The starting design is a 72-residue minibinder that rests its second and third helices against a winged helix-turn-helix domain-containing protein from an uncultured Acetatifactor species.

Target sequence: MSCWCVLKRNECSQNVYRMDNVAIHEKEHMVLLDGNPVELKPMEYSLLLMLVRHPNMVFSREQLLQEVWGDRYFGETRTVDNHIAILRKKLNWSEKIVTVHRVGYKLEVR

Starting binder: SNLRIAEALRERVREALRNGEPDDMETMFRIIDEIVEEFGDDSRRVINKFYDAFDETGSVYRSSRIVLRELQ

Predicted starting complex, target first:
């Protein structure tokens, strides 16, 4: 069983994502760090979900803006950097969320 | 004007909540689509402010008020 999924149903939605000391209960919109609830703002949570659904995949800042904020957001890509920094801090994931120089970000899973 | 668009945004938020829609991100996206349909590119600044306010507050209600206040 992978560390990111308990059991994925063929016709069902996602359940719980686990990585290191973090658990994400998708249906409850709840994130636990070492078993304790962590408060994430809406876009921080959505960004986290994008990354955990695609481990080891590199996303450009523009891709993350479009996928997480949508087609109607006309803000700067720096918004992505700010949310990544917050996720790193709130989850103690400075080494898990990797900056790929001149490309973007990935969630690194062994 | 941005003020007129912000007033329209607030009214759509109030109507959505009055009609029983949840105060959440899905409602935010739906309302943004409606504002873009009505005002086009003129809505860009209002929409960006609404996104930013929602990310801080988690509430379309509070966010629409913040956007209006910031544009007055």
């Amino acid at each position: 069983m992978s560390c990111w999924c308990v059991l994925k149903r063929n016709e069902c939605s996602q359940n719980v994502y686990r990585m290191d000391n973090v658990a994400i209960h998708e249906k409850e919109h709840m994130v636990l760090l070492d078993g304790n609830p962590v408060e994430l703002k809406p876009m921080e949570y959505s960004l986290l979900l994008m990354l955990v659904r695609h481990p080891n995949m590199v996303f450009s800042r523009e891709q993350l803006l479009q996928e997480v904020w949508g087609d109607r957001y006309f803000g700067e890509t720096r918004t992505v950097d700010n949310h990544i920094a917050i996720l790193r801090k709130k989850l103690n994931w400075s080494e898990k969320i990797v900056t790929v120089h001149r490309v973007g970000y990935k969630l690194e899973v062994r | 004007s941005n003020l007129r668009i912000a007033e329209a945004l607030r009214e759509r938020v109030r109507e959505a909540l009055r009609n029983g829609e949840p105060d959440d991100m899905e409602t935010m996206f739906r309302i943004i689509d409606e504002i873009v349909e009505e005002f086009g590119d003129d809505s860009r600044r209002v929409i960006n402010k609404f996104y930013d306010a929602f990310d801080e507050t988690g509430s379309v209600y509070r966010s629409s008020r913040i956007v209006l206040r910031e544009l007055q």

On the binder's second helix, Met25 lies against target Pro42 and Met43, while Ile32, Asp33 and Val36 gather around target Arg72. The third helix runs from the target's Phe74, met by binder Arg44 and Asn48, to its Lys41, met by binder Glu56, with the binder's Tyr51, Asp52, Phe54 and Asp55 making contacts in between.

All structures and outcomes here are predictions from a model, and none has been checked by experiment. Each trial makes one swap in the binder and is compared with the reference, the best design up to that point.

## Trial 1: D55M

Binder Asp55 sits against target Met43 and hydrogen-bonds to both its backbone and target His83, so what happens with D55M? The modelled interface deteriorates sharply, and the binder can no longer be placed with confidence. Methionine lacks aspartate's carboxylate, and losing those hydrogen bonds is the likely cause.

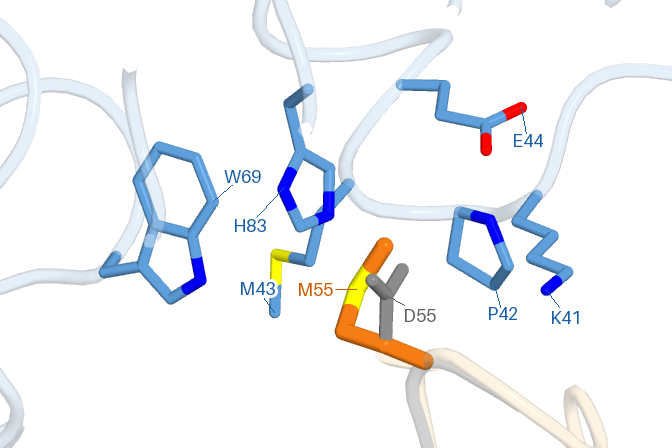
D55M overlaid on the earlier pose near target Met43 and His83, with the old side chain in gray, the new one in orange and target residues in blue. Here and below, any dashes link polar atoms that lie close in one sampled model; only those that persist from model to model count as bonds in the text.

## Trial 2: D55R

What if D55R reverses the charge facing target Met43 and His83? The predicted effect is about neutral, and the reference stays. The binder adopts a different pose, however, with Arg55 against target Gln66 and in a salt bridge with Glu67. This alternative arrangement probably compensates, so the result does not show that arginine fits the original site.

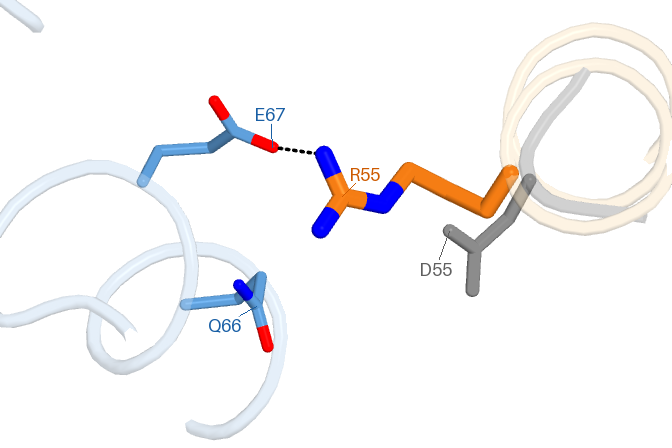
D55R with target Gln66 and Glu67, the old binder overlaid on the new pose.

## Trial 3: G58L

Gly58, in a binder loop, only grazes target Pro42; what does adding a side chain with G58L do? The swap is predicted to be highly damaging, and no reliable pose emerges. The loop may need backbone angles that glycine adopts easily, or there may be too little room for leucine.

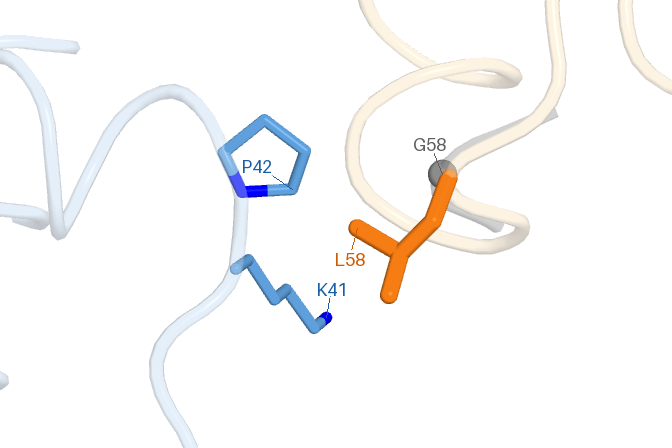
G58L beside target Lys41 and Pro42.

## Trial 4: M28R

How does M28R play out on the second helix, where binder Met28 makes only faint contact with target Met43? The modelled interaction gets much weaker, leaving the binder's placement uncertain. So small a contact hardly explains this, though a charge may be costly beside a nonpolar target residue or within the binder's own packing.

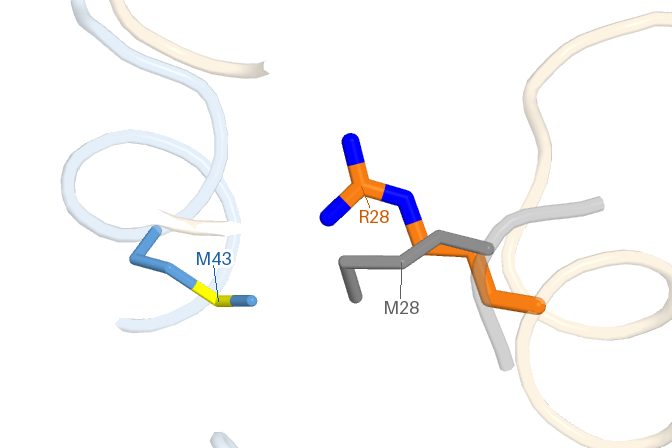
M28R overlaid on the earlier pose, next to target Met43.

## Trial 5: V36Q

Binder Val36 leans on target Arg72 from the second helix, so what follows when V36Q makes it polar? The predicted effect is strongly negative, with no dependable pose. The position plausibly calls for a nonpolar surface against the arginine's hydrocarbon stem, which glutamine's amide supplies poorly.

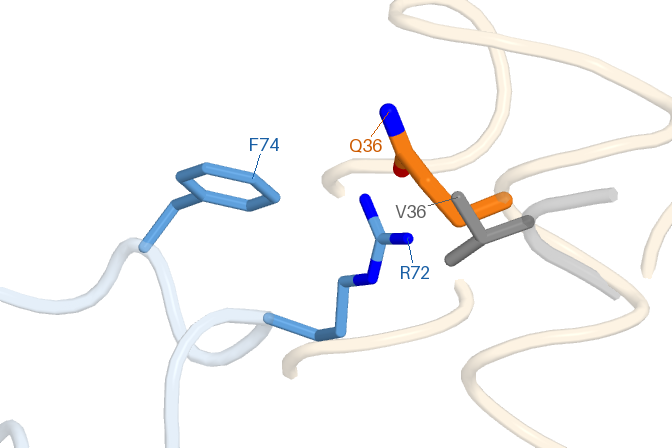
V36Q with target Arg72 and Phe74.

## Trial 6: F29V

What comes of F29V, which shrinks a second-helix ring that lightly brushes target Met43, Val68 and Trp69? The modelled interface deteriorates, and the docking becomes uncertain. Valine may be too short to reach this patch, and its branching close to the backbone is also less suited to a helix.

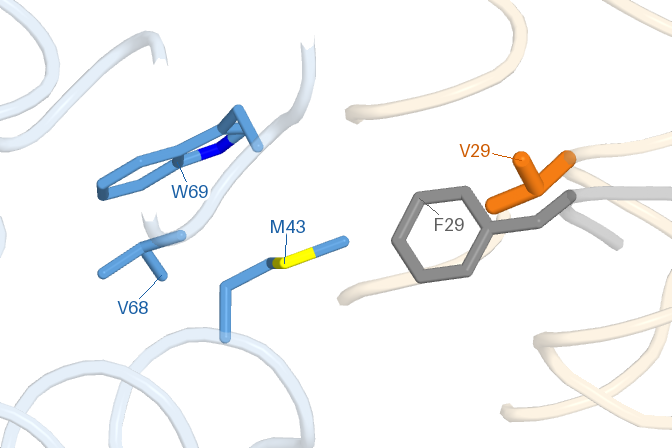
F29V near target Met43, Val68 and Trp69.

## Trial 7: Y51E

Binder Tyr51 nestles among target Met43, Trp69, Arg72 and Tyr73 and hydrogen-bonds to the Trp69 backbone. How does the third helix fare with Y51E? The modelled interaction becomes far weaker, and no convincing pose remains. Glutamate offers neither a broad ring nor a hydroxyl donor, and it would probably bury a charge among largely nonpolar neighbours.

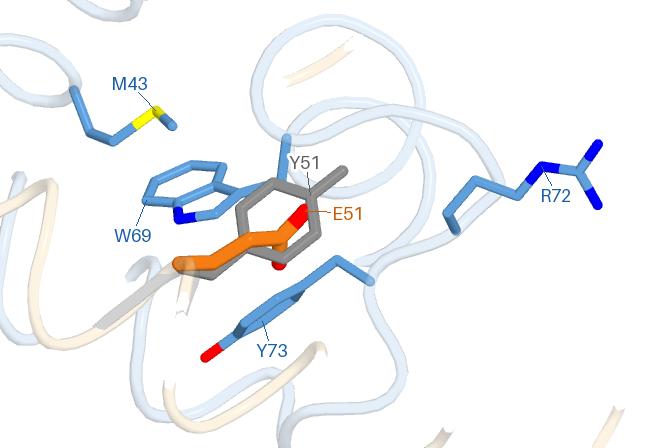
Y51E overlaid on the earlier pose among target Met43, Trp69, Arg72 and Tyr73.

## Trial 8: D52N

On the third helix, binder Asp52 hydrogen-bonds to target Tyr73; does removing its charge with D52N matter? The swap is predicted to be tolerated, with too little difference to replace the reference. Asn52 keeps the hydrogen bond, suggesting that a polar group of this size is enough.

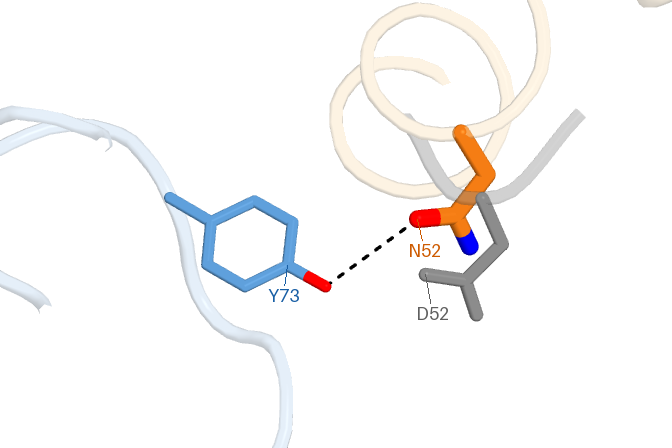
D52N beside target Tyr73.

## Trial 9: V36F

What happens when V36F puts an aromatic ring where binder Val36 meets target Arg72? The modelled interface improves, and this design becomes the reference. Phe36 lies against both Arg72 and target Phe74, and binder Ile47 now touches Phe74 too. Set beside the glutamine result, this suggests that added size helps here when it brings nonpolar surface to cover the target loop.

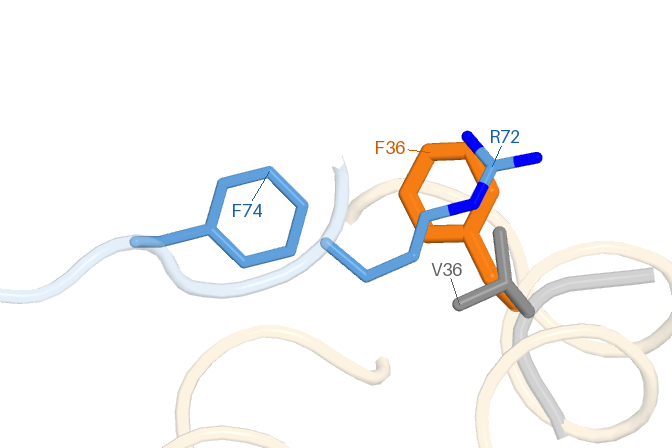
V36F with target Arg72 and Phe74.

## Trial 10: D55Y

With Phe36 in place, can D55Y stand in for the aspartate that bonds to target His83 and the Met43 backbone? The predicted effect is severely negative, and the binder finds no trustworthy position. Tyrosine can form hydrogen bonds, but its hydroxyl probably sits too far out to recreate these.

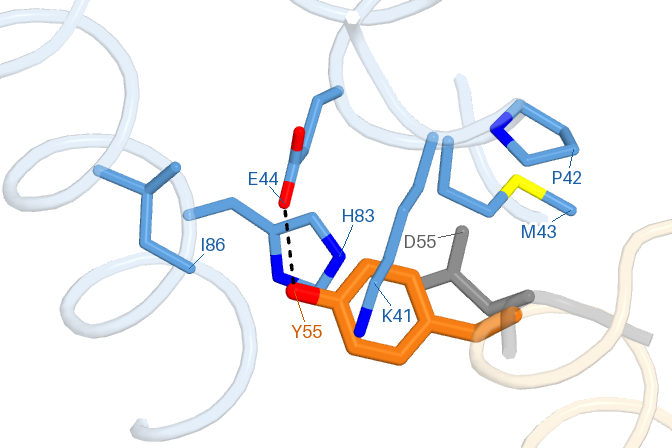
D55Y near target Lys41, Met43, His83 and Ile86.

## Trial 11: I32A

Binder Ile32 presses against target Arg72 from the second helix, so what does trimming it with I32A do? The swap is predicted to be advantageous and joins V36F in the reference.

Ala32 scarcely reaches Arg72, but binder Asp33 now packs against that arginine, its salt-bridge partner. Binder Asn48 gains contact with target Tyr73, while binder Ile47 loses its contact with Phe74. Alanine may give the target loop room to settle, and its preference for helices could also help.

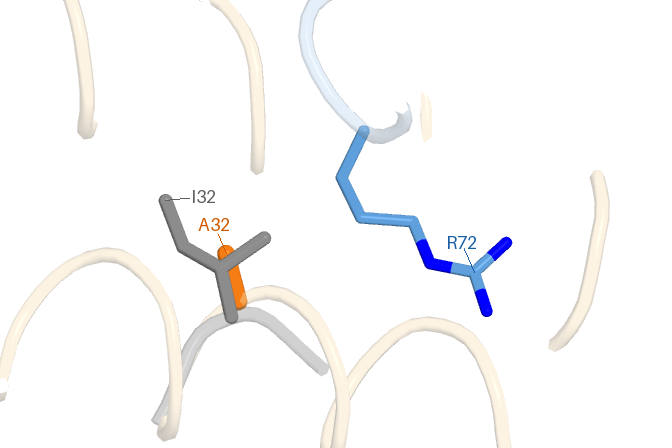
I32A next to target Arg72.

## Trial 12: N48H

Binder Asn48, on the third helix, touches target Tyr73 and Phe74 and hydrogen-bonds to the Phe74 backbone. What changes with N48H? The modelled interface deteriorates greatly.

His48 still touches Tyr73 and bonds to that residue's backbone, but lets go of Phe74. Binder Ile47 regains contact with Phe74, while binder Asp33 loses its packing against target Arg72. The compact amide seems to suit this loop in a way the larger ring cannot, so one backbone hydrogen bond need not be worth another.

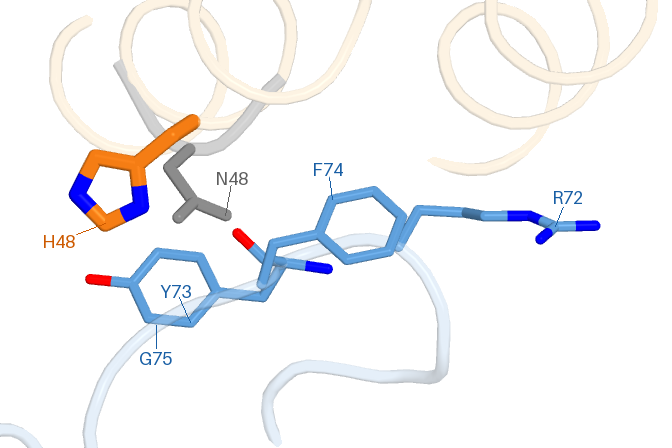
N48H along target Arg72, Tyr73, Phe74 and Gly75.

## Trial 13: E37G

What is the effect of E37G, which removes a second-helix side chain in marginal contact with target Arg72? The modelled interaction is essentially unchanged, and the swap is not kept. Gly37 has no persistent target contact, although binder Phe29 now rests on target Trp69 and binder Ile47 on target Phe74. The glutamate apparently contributes little, despite the positive charge nearby.

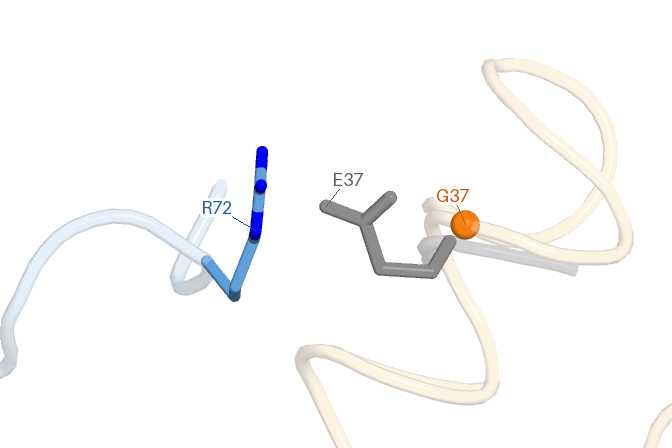
E37G near target Arg72.

## Trial 14: F29K

In the reference, binder Phe29 still only skims target Met43, Val68 and Trp69; how does F29K compare? The modelled interaction gets stronger, and the swap is carried forward with V36F and I32A. Lys29 hydrogen-bonds to the backbone of Val68. Its long, flexible chain probably delivers a donor to a carbonyl oxygen there, something neither phenylalanine nor the valine tried earlier can do.

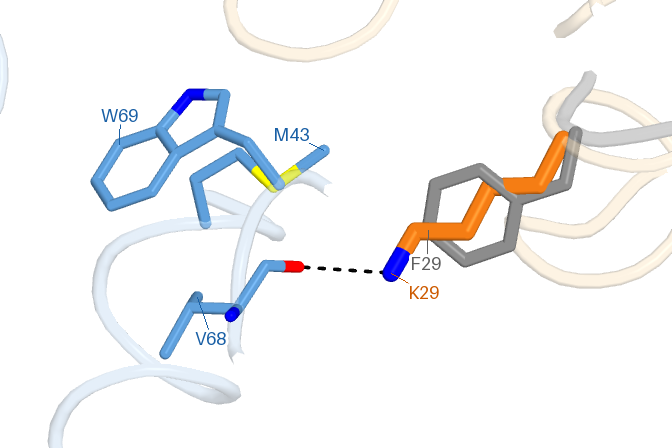
F29K with target Met43, Val68 and Trp69.

## Trial 15: I47K

Binder Ile47, on the third helix, now lies against target Arg72, so what does I47K bring? It is predicted to be very damaging, and the complex has no well-defined arrangement. Lysine would put a positive charge beside the arginine while removing compact nonpolar packing, and either could account for the loss.

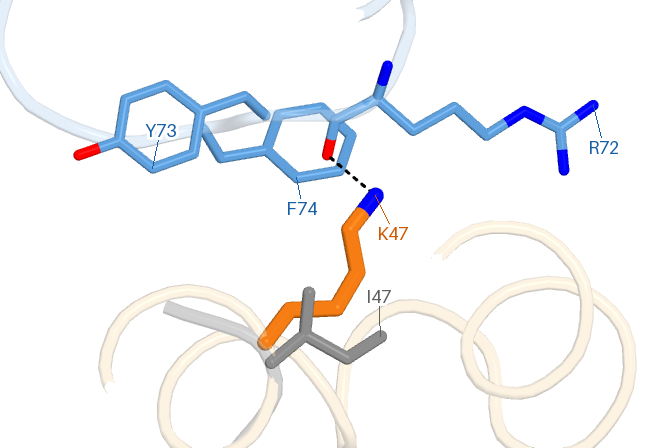
I47K near target Arg72, Tyr73 and Phe74.

## Trial 16: D55Y

Does D55Y behave differently in the current reference, where binder Asp55 touches target Lys41 alongside its contacts with Met43 and His83? Again the modelled interface deteriorates steeply, without a credible pose. The intervening swaps on the second helix appear to do nothing to accommodate a bulky ring at this polar site.

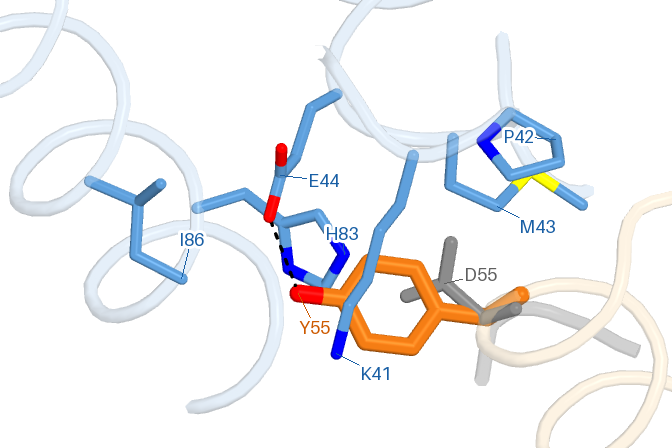
D55Y among target Lys41, Pro42, Met43 and His83.

## Trial 17: D55L

Leucine is closer to aspartate in shape, so how does D55L do against target Lys41, Met43 and His83? The predicted effect is heavily negative, and the binder's position is unresolved. With methionine and tyrosine also faring badly, and arginine holding level only in another pose, the original arrangement likely depends on aspartate's short-reach hydrogen bonds.

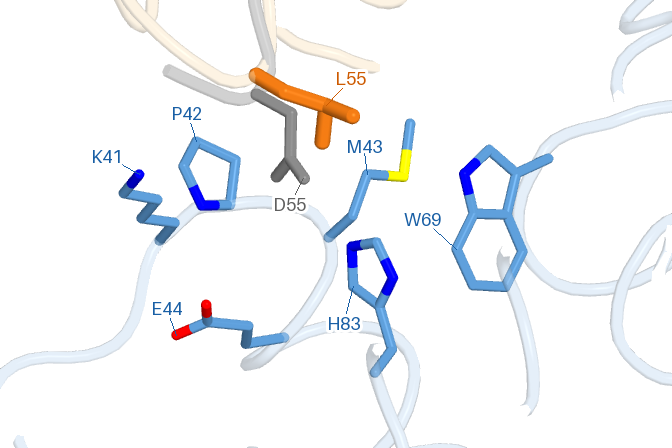
D55L with target Lys41, Met43, Trp69 and His83.

## Trial 18: I47W

What if I47W keeps binder Ile47's spot beside target Arg72 uncharged but makes it much larger? The modelled interaction weakens dramatically, and no pose can be assigned with assurance. Tryptophan may crowd the target loop or the binder's own helices. Together with the lysine result, this points to a site suited to a modest hydrophobic side chain.

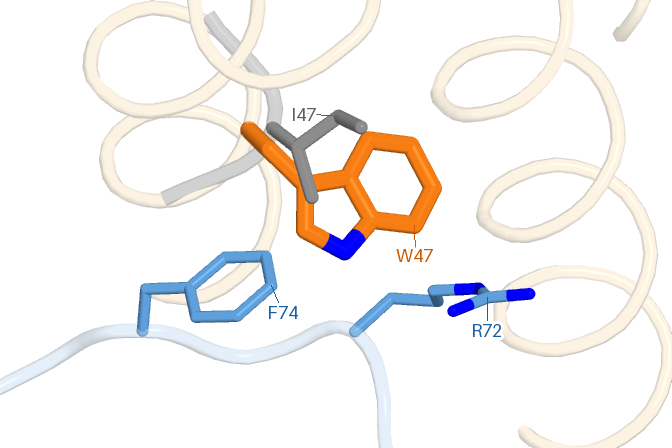
I47W beside target Arg72 and Phe74.

## Trial 19: E56I

Binder Glu56 forms a salt bridge from the third helix to target Lys41; what happens with E56I? The predicted effect is negative, though less severe than for the nonpolar swaps at position 55. Ile56 makes no lasting contact with the target, so the missing charge pair is the likely explanation.

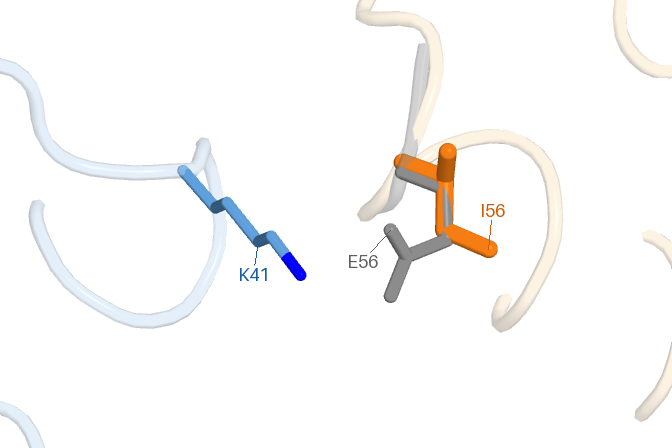
E56I next to target Lys41.

## What this target wants

The best design is F29K+I32A+V36F, whose modelled interface is much improved over the start and is predicted with confidence.

Final binder: SNLRIAEALRERVREALRNGEPDDMETMKRIADEIFEEFGDDSRRVINKFYDAFDETGSVYRSSRIVLRELQ

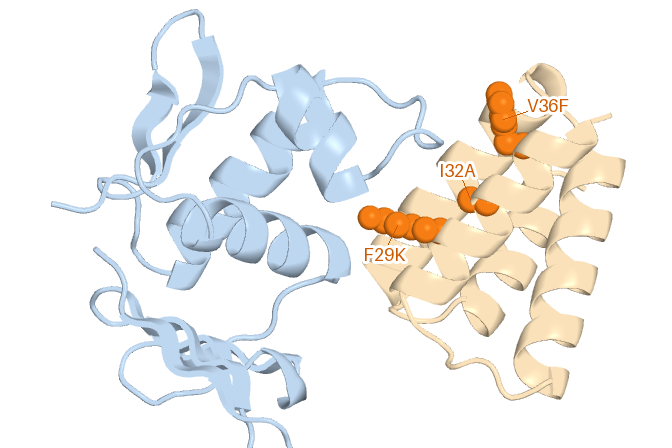
The whole final complex, with the target in pale blue, the binder in pale orange and the side chains of F29K+I32A+V36F as orange spheres.

On the binder's third helix, the predictions favor side chains that meet the target's backbone precisely. These are a small amide at Asn48 for target Phe74, a hydroxyl-bearing ring at Tyr51 for target Trp69 and its neighbours, and a short carboxylate at Asp55 for target Met43, with a further bond to His83. Binder Glu56 supplies an acid for target Lys41, while position 52 accepts aspartate or asparagine opposite target Tyr73.

Around target Arg72 and Phe74, the predictions favor carefully distributed bulk on the binder: an aromatic ring at 36, a small residue at 32 and isoleucine at 47. At 29, they prefer a long hydrogen-bond donor that reaches the backbone of target Val68. Binder Met25, Asp33, Arg44 and Phe54 also make contacts, but no trial tests them.

The modelled results argue against nonpolar or aromatic replacements at binder position 55, histidine at 48, an acid at 51, lysine or tryptophan at 47, glutamine at 36, valine at 29 and loss of the salt bridge at 56. They also favor keeping Met28 and Gly58, since a residue that hardly meets the target is not necessarily free to change.